# Binding the C-terminal region of a GH16 domain

How can one small protein accommodate both a hydrophobic chain end and the polar, charged loops and strands beside it? Hydrophobic side chains favor burial, whereas polar groups need partners to replace the water they lose. This site on the GH16 domain of keratan-sulfate endo-1,4-beta-galactosidase from Sphingobacterium multivorum presents both.

Target: NATTVATTDYELIWSDEFNSSGGFDSTKWSYADRGTVAWNKYMTSLPAYASQDGSNLVLRMDNAVVAGDPVAYHAGGVKSMGKFSMTYGKVEVRAKFTQGRGSWPAIWMMPEPATAYGGWPSCGEIDSMEHVNNESVMYHTIHNGSVTNANGGSTASKSATYNTTDYNLYTMIWSPNDIRFYVNNSLQYTYARVSGGGTQQWPFDVPFYLILNQAGGAGWPGAITNADLPFSMQVDYVRVYKLPLF

Starting minibinder: EKKKMYEIEVELLGKKYKFEVYATEKQVKKMKKFIQGQIDLYLAEGDEEQAKDVIKNYREFIKEVNKKN

Structure prediction before any mutation:
């Protein structure tokens, strides 16, 4: 049953169709920042790793040598932090990505600010799509103070099949009552606000921003097999709609 | 359209629940459809407890909507 995805009452409020060549729209996105944790340790703020090819945003990972930046791999990501965030809404992302050992593409959201409710995981995280390696499934995951364990895994996670060789449409509908995840308009997973669960169970009432990235080589997917490089996630569009609750 | 206080009525297991919301008439009609749709979906899935939680969660949400106005 996918009837709530098909509701025509949704109003488009923000989007990027990625129909240019060259850099991404800097009024909407920034490069995802390099940090010290598994998903972001190879993020690289260069056009080679995040740019448009006329039809898609292309987020690339490879092992090319970058002068002055000696990390073993370089990867791309973008975030809308400081430029666009939303509380509740429908988010559609149409994307395809390469498979390969060590690959970890993702479509996800974090709160702004991340210090809400005392920081991660209590502040929340919404993962519309994660994929690792050569798996025939992708994952929808919620993180918060109730479901995320000390090792960073979540009991609120569900796999779904997807078209491994073509675009899929990844949709989430985030309401005051639940977050619903869809692949190609088919409902896959619902994470509901539960009476008595408090903010540890439901921190999803503050603004969240979007992150799109091609990660790998650390954490969940493990090490990269270099012969499988380069990895890429190609994003055809992002469309965000407000719910018919305003 | 101008915002006014309207009453939304939804139904759960033969019982009617009312919300008072400061919104436009167009907004009220869409809100009712969306909230009732969520109730109906949980009932179709056999989850009566979560269907009841829809009522509670939207009462909290509507209080915040009304505060903004």
């Amino acid at each position: 049953n996918a009837t709530t995805v098909a509701t025509t009452d949704y109003e488009l409020i923000w989007s990027d169709e990625f129909n240019s060549s060259g850099g991404f729209d800097s009024t909407k996105w920034s490069y995802a920042d390099r940090g010290t944790v598994a998903w972001n340790k190879y993020m690289t703020s260069l056009p080679a790793y995040a740019s448009q090819d006329g039809s898609n945003l292309v987020l690339r990972m490879d092992n090319a040598v970058v002068a002055g930046d000696p990390v073993a791999y370089h990867a791309g990501g973008v975030k809308s932090m400081g430029k666009f965030s939303m509380t509740y809404g429908k988010v559609e992302v149409r994307a395809k990505f390469t498979q390969g050992r060590g690959s970890w593409p993702a479509i996800w959201m974090m709160p702004e600010p991340a210090t809400a409710y005392g920081g991660w995981p209590s502040c929340g995280e919404i993962d519309s799509m994660e994929h690792v390696n050569n798996e025939s499934v992708m994952y929808h995951t919620i993180h918060n103070g109730s479901v995320t364990n000390a090792n960073g895994g979540s009991t609120a996670s569900k796999s779904a099949t997807y078209n491994t060789t073509d675009y899929n449409l990844y949709t989430m509908i985030w309401s005051p009552n639940d977050i619903r995840f869809y692949v190609n308009n088919s409902l896959q997973y619902t994470y509901a606000r539960v009476s008595g669960g408090g903010t540890q169970q439901w921190p999803f009432d503050v603004p969240f921003y979007l992150i799109l990235n091609q990660a790998g080589g650390a954490g969940w997917p493990g090490a990269i097999t270099n012969a499988d490089l380069p990895f890429s996630m190609q994003v055809d569009y992002v469309r965000v709609y407000k719910l018919p609750l305003f | 359209e101008k915002k006014k206080m309207y009453e939304i009525e939804v139904e759960l297991l033969g019982k009617k629940y009312k919300f008072e919301v400061y919104a436009t008439e167009k907004q009220v009609k869409k809100m009712k459809k969306f909230i009732q749709g969520q109730i109906d979906l949980y009932l179709a899935e056999g989850d009566e407890e979560q269907a009841k939680d829809v009522i509670k969660n939207y009462r909290e949400f509507i209080k915040e909507v009304n505060k903004k106005n």

All structures and outcomes here are computed, and none is measured. Each step edits the parent, the best design so far, which stays in place unless the edits improve on it. The binder has 69 residues, so higher numbers belong to the target; lower-numbered target residues are identified as such.

## Step 1: Lysine in place of Asp53, tyrosine in place of Asn57

What do a charge reversal and a new ring do?

Prediction: Modelled binding is greatly reduced. Asp53's hydrogen bond to the Ser195 backbone and Asn57's to Asn177 disappear, although Tyr57 bonds to that backbone instead. Either edit could be responsible.

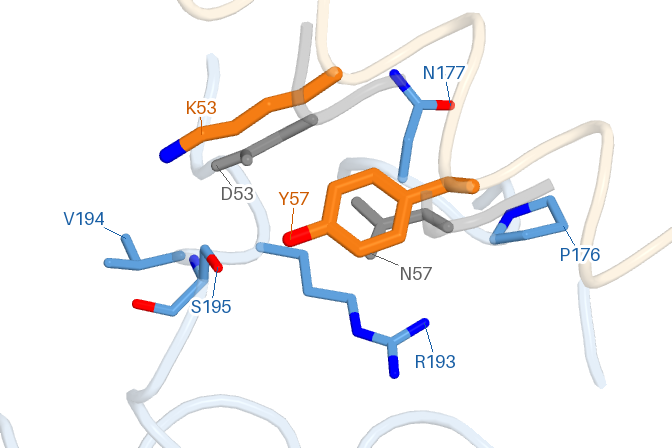
Lysine in place of Asp53 and tyrosine in place of Asn57 near Asn177 and Ser195, with old side chains gray, new ones orange and target residues blue. The close-ups each come from a single predicted structure, whose polar contacts are dashed; the discussion ignores those that don't recur across predictions.

## Step 2: Tyrosine in place of Gln27

Can a phenol stand in for an amide?

Prediction: This edit reduces predicted binding. Tyrosine still lies against Phe246 and gains a hydrogen bond to Lys242, but loses glutamine's bond to the Phe246 backbone. Distant bonds to Arg193 and Ser195 also go, suggesting a less favorable overall fit.

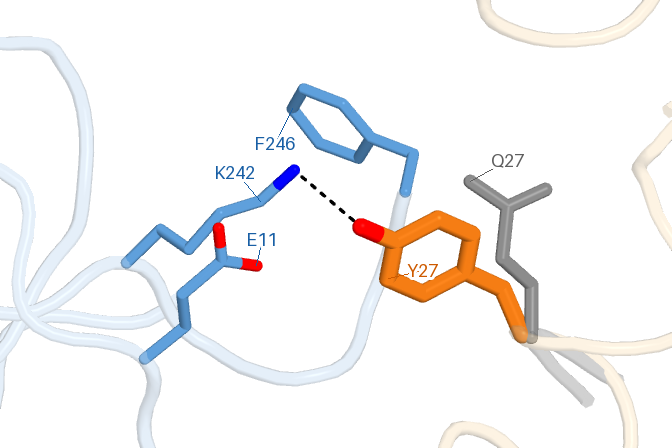
Tyrosine in place of Gln27, with target Lys242 and Phe246.

## Step 3: Methionine in place of Lys30, tyrosine in place of Phe34

What follows from removing a charge and adding a hydroxyl?

Prediction: Computed binding is sharply reduced. Methionine keeps lysine's contacts, while ring 34 trades Leu243 for target Val5, and Glu45 loses its salt bridge to Arg180. These changes do not clearly explain so large a drop.

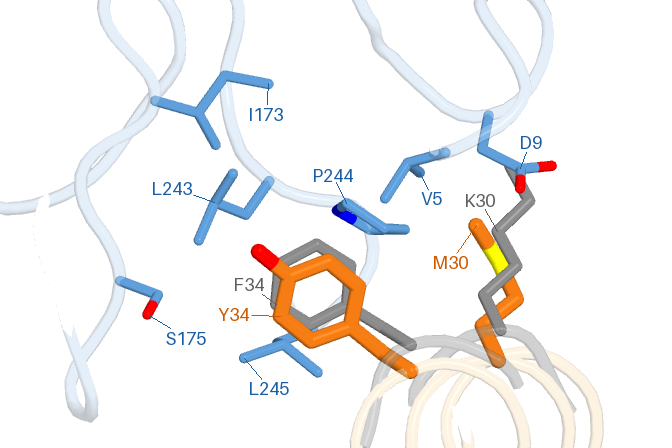
Methionine in place of Lys30 and tyrosine in place of Phe34, with target Val5, Leu243 and Pro244.

## Step 4: Glutamate in place of Gln38, phenylalanine in place of Leu41, methionine in place of Gln50, tyrosine in place of Phe61

How do these four edits add up?

Prediction: Expected binding is essentially unchanged. Phe41 reaches Leu187 and Tyr61 bonds to the Leu245 backbone, but Glu38 sits near the like-charged Asp178 and Met50 lacks glutamine's bond to Arg193. Gains and losses may cancel.

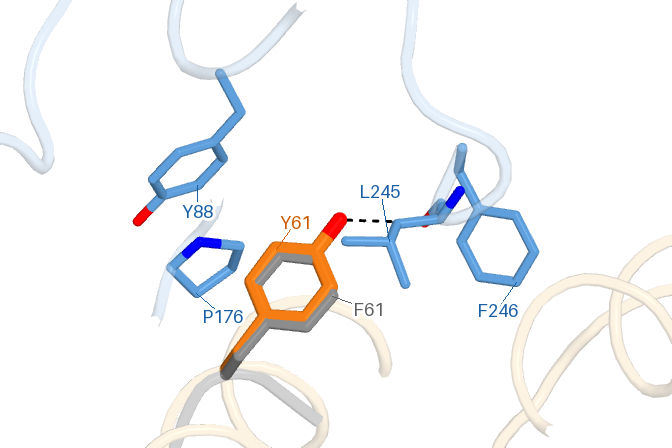
Tyrosine in place of Phe61, with target Tyr88, Pro176 and Leu245.

## Step 5: Methionine in place of Gln27, histidine in place of Asp53

What if an amide and an acid go together?

Prediction: The pair reduces modelled binding. Met27 still touches Phe246 and His53 touches Ser195, but neither hydrogen-bonds to its partner's backbone. Their separate costs are unresolved.

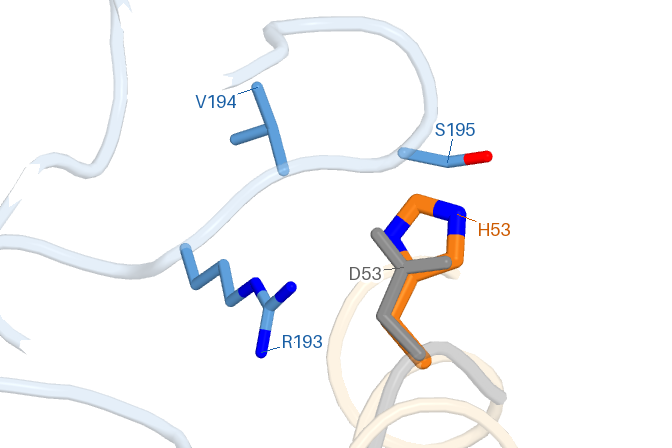
Histidine in place of Asp53, with target Ser195.

## Step 6: Isoleucine in place of Met31, threonine in place of Phe34, methionine in place of Ile35, arginine in place of Tyr42

How does the first helix take this remodelling?

Prediction: Predicted binding is greatly reduced. The binder cannot be placed reliably, so its new contacts are unknown. Removing Phe34's ring from Leu243, Pro244 and Leu245 is one plausible cost.

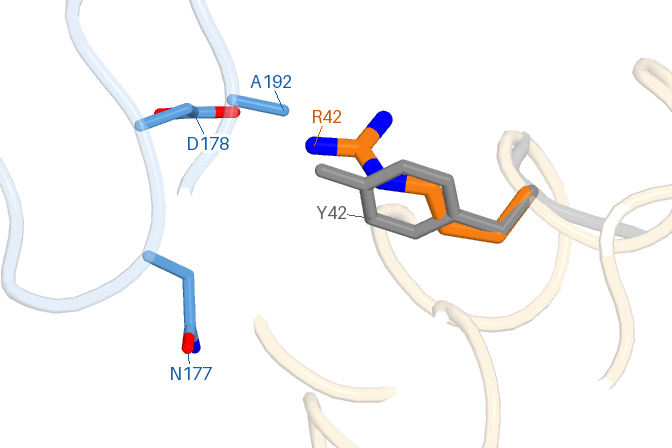
Arginine in place of Tyr42 near target Asn177 and Asp178, with the old binder overlaid on the new pose.

## Step 7: Alanine in place of Met31

What happens when a long side chain shrinks to a methyl?

Prediction: Computed binding is improved, and this design becomes the parent. The backbone hydrogen bond to Pro244 and the contact with Leu245 survive, while Phe246 now meets the binder's Ala31, Ile8, Val21 and Ile62. Alanine apparently makes room for the target's terminal ring.

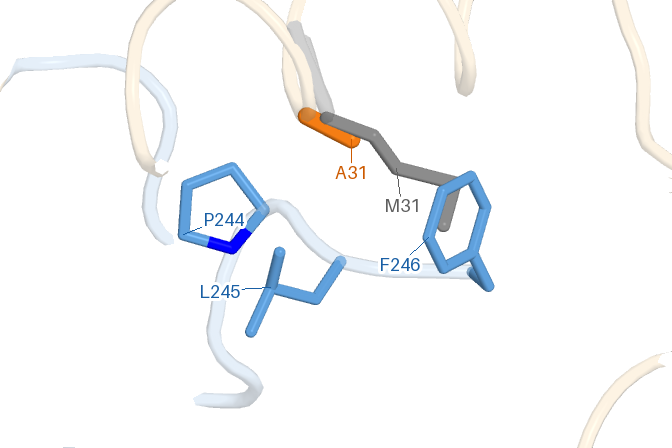
Alanine in place of Met31, with target Pro244, Leu245 and Phe246.

## Step 8: Glutamate in place of Lys30 and Asp53, tyrosine in place of Phe34, alanine in place of Leu41

How does this more acidic binder fare?

Prediction: Modelled binding is about unchanged. Glu53 adds contact with Val194 and another bond to Ser195, perhaps offsetting Tyr34's loss of Leu243 and Ala41's retreat from Arg180. Position 30 still rests on Pro244.

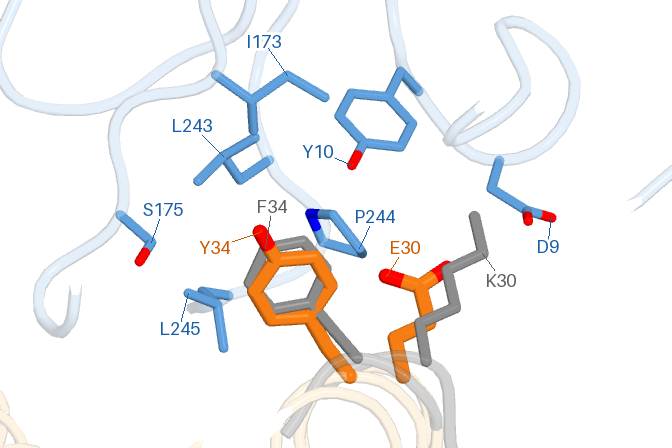
Glutamate in place of Lys30 and tyrosine in place of Phe34, with target Leu243 and Pro244.

## Step 9: Tyrosine in place of Phe61

Does one hydroxyl matter?

Prediction: It leaves expected binding effectively unchanged. Both rings touch Tyr88, Pro176 and Phe246, and the hydroxyl finds no bonding partner on the target.

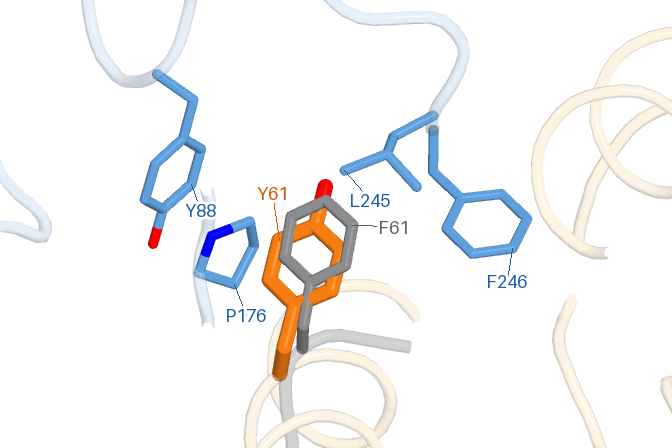
Tyrosine in place of Phe61, with target Tyr88, Pro176 and Phe246.

## Step 10: Glutamate in place of Ala44, asparagine in place of Asp53, tyrosine in place of Phe61, lysine in place of Glu64

What if that hydroxyl comes with rearranged charges?

Prediction: Predicted binding is slightly improved, and all four edits carry forward. Unlike Glu64, Lys64 forms a salt bridge with Asp205, a possible contributor that is not tested alone. Glu44 makes no lasting target contact, Asn53 loses the Ser195 bond, and Tyr61 leaves Phe246.

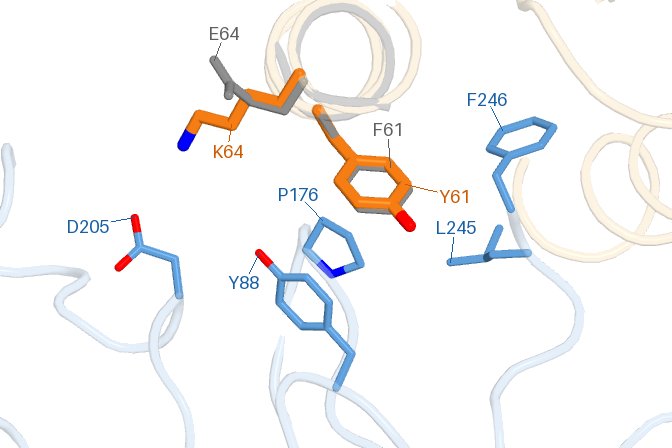
Tyrosine in place of Phe61 and lysine in place of Glu64, with target Tyr88 and Asp205.

## Step 11: Leucine in place of Ile8, phenylalanine in place of Leu41

What comes of reshaping two hydrophobic side chains?

Prediction: Together they improve computed binding, giving a new parent. Leu8 stays against Phe246, while Phe41 keeps Arg180 and extends to Leu187, probably burying more nonpolar surface. Tyr61 also gains a bond to the Phe246 backbone. Neither edit can take sole credit.

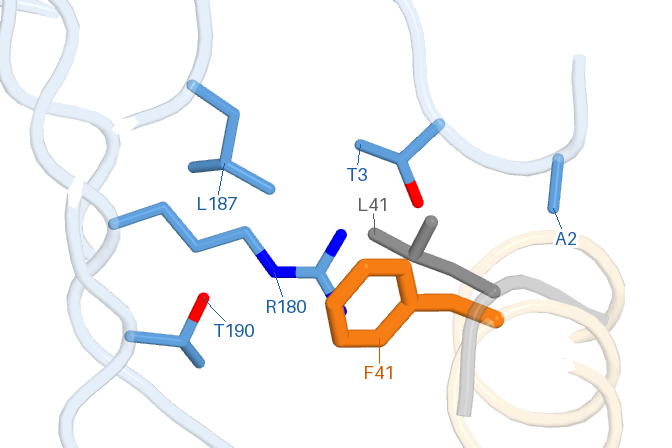
Phenylalanine in place of Leu41, with target Arg180 and Leu187.

## Step 12: Glutamate in place of Asn53, phenylalanine in place of Tyr61

Is gaining an acid worth losing a hydroxyl?

Prediction: Modelled binding is roughly unchanged. Glu53 gains a bond to the Ser195 backbone as position 61 loses one to Phe246, possibly an even trade.

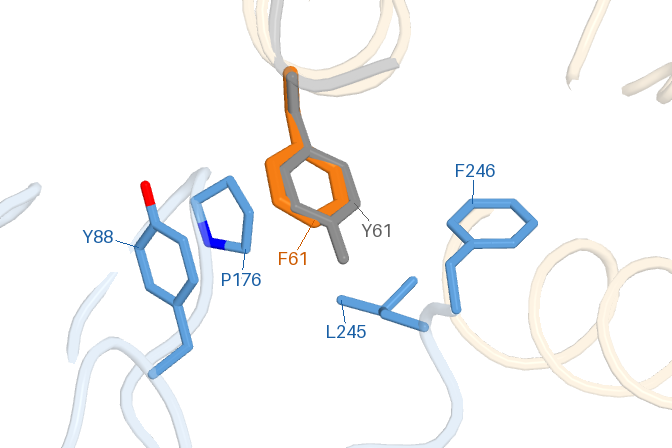
Phenylalanine in place of Tyr61, with target Leu245 and Phe246.

## Step 13: Glutamine in place of Asn57

What does one extra methylene do?

Prediction: Expected binding is reduced. Glutamine keeps the bond to the Arg193 backbone but loses the one to Asn177, and Lys64's salt bridge also goes. The shorter amide seems to fit this spacing better.

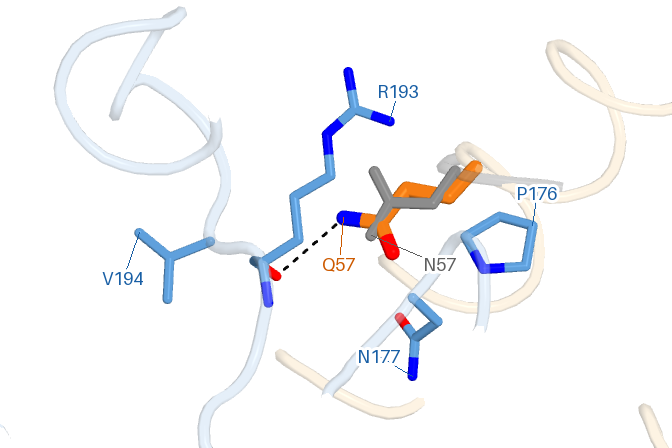
Glutamine in place of Asn57, with target Asn177 and Arg193.

## Step 14: Isoleucine in place of Ala31 and Phe34

How do two branched side chains compare?

Prediction: They reduce predicted binding. Position 31 loses its backbone bond to Pro244, and Ile34 gives up Ser175, Leu243 and Leu245. Phe246 leaves the binder's Leu8, Val21 and Ala23, consistent with a crowded pocket.

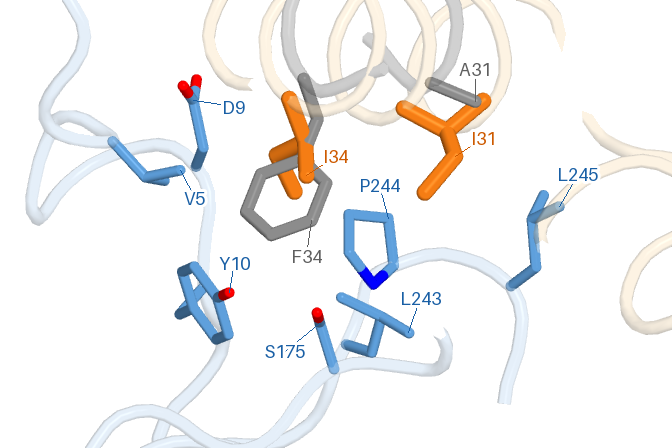
Isoleucine in place of Ala31 and Phe34, with target Pro244, Leu245 and Phe246.

## Step 15: Alanine in place of Phe41, valine in place of Gln50, phenylalanine in place of Tyr58, isoleucine in place of Tyr61

What if four side chains become smaller?

Prediction: Computed binding is greatly reduced. The binder shifts, losing position 41's contact with Leu187 and the hydrogen bonds from Gln50 to Arg193 and Tyr58 to Ser175. Phe246 again leaves the binder's strands.

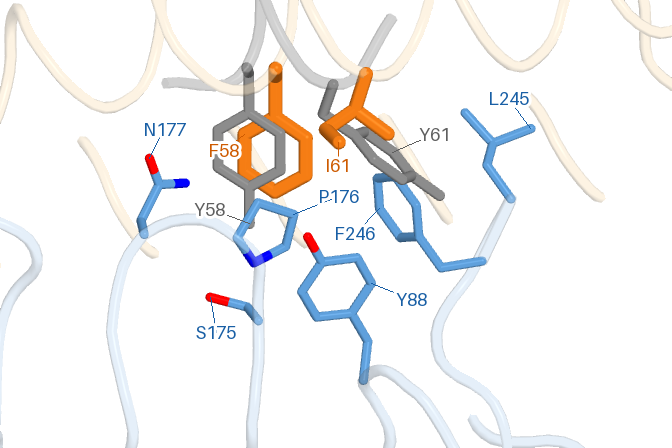
Phenylalanine in place of Tyr58 and isoleucine in place of Tyr61, with target Ser175, Pro176 and Phe246.

## Step 16: Phenylalanine in place of Val21, tyrosine in place of Ala31, aspartate in place of Gln50, leucine in place of Val54

And if three grow while one shortens?

Prediction: These edits sharply reduce modelled binding. Tyr31 bonds to the Leu245 backbone, but positions 21 and 31 both lose Phe246, suggesting that the added bulk obstructs its pocket. Asp50 disengages, while Leu54 keeps Asn177.

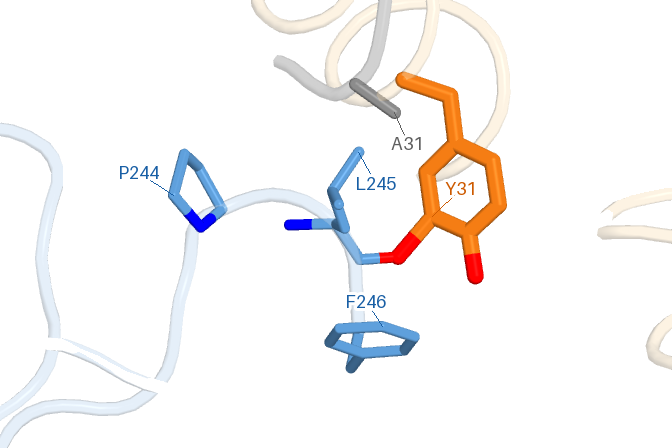
Tyrosine in place of Ala31, with target Leu245 and Phe246.

## Step 17: Tyrosine in place of Ile35, serine in place of Gln38, histidine in place of Gln50, aspartate in place of Asn57

How does a different set of polar groups perform?

Prediction: Expected binding is greatly reduced. Asp57 gains a salt bridge to Arg193 and His50 bonds to Asn177, but Ser38 loses glutamine's bonds to Ser175 and Asp178. Tyr35 meets Phe246, possibly keeping it from the binder's strands.

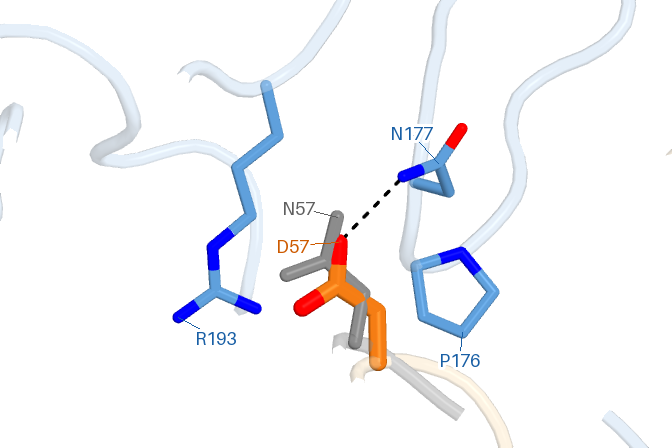
Aspartate in place of Asn57, with target Asn177 and Arg193.

## What does this target want?

The best design comes from step 11, with predicted binding greatly improved over the start. It carries Leu8, Ala31, Phe41, Glu44, Asn53, Tyr61 and Lys64.

Final design: EKKKMYELEVELLGKKYKFEVYATEKQVKKAKKFIQGQIDFYLEEGDEEQAKNVIKNYREYIKKVNKKN

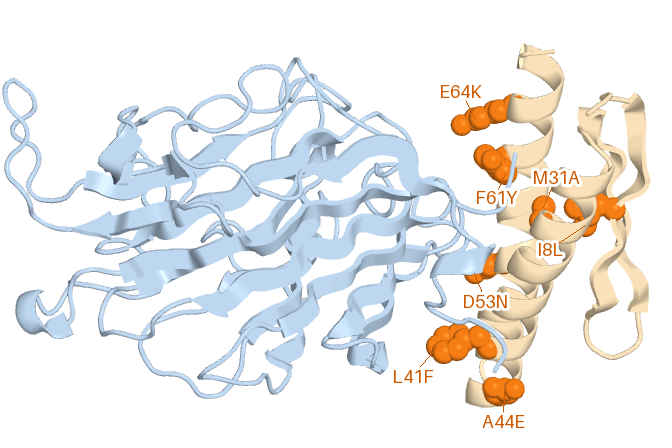
The final complex, with the target pale blue, the binder pale orange and side chains that differ from the start as orange spheres.

The predictions favor a hydrophobic pocket for target Phe246, kept open by a small Ala31 and lined by binder Leu8, Val21, Ala23, Ile62 and Val65. Around it they favor aromatic rings: Phe34 against Leu243 through Leu245, Tyr58 and either phenylalanine or tyrosine at 61 against Pro176, and perhaps Phe41 against Arg180 and Leu187.

On the polar side, they favor amides of suitable reach: Gln38 for Ser175 and Asp178, Gln50 for the Arg193 backbone, and Asn57 for Asn177. Lysine at 64 may help opposite Asp205, while position 53 accepts an acid or asparagine. They disfavor tyrosine at 27, a longer amide at 57, and combinations that crowd the pocket or strip away the surrounding rings and hydrogen bonds.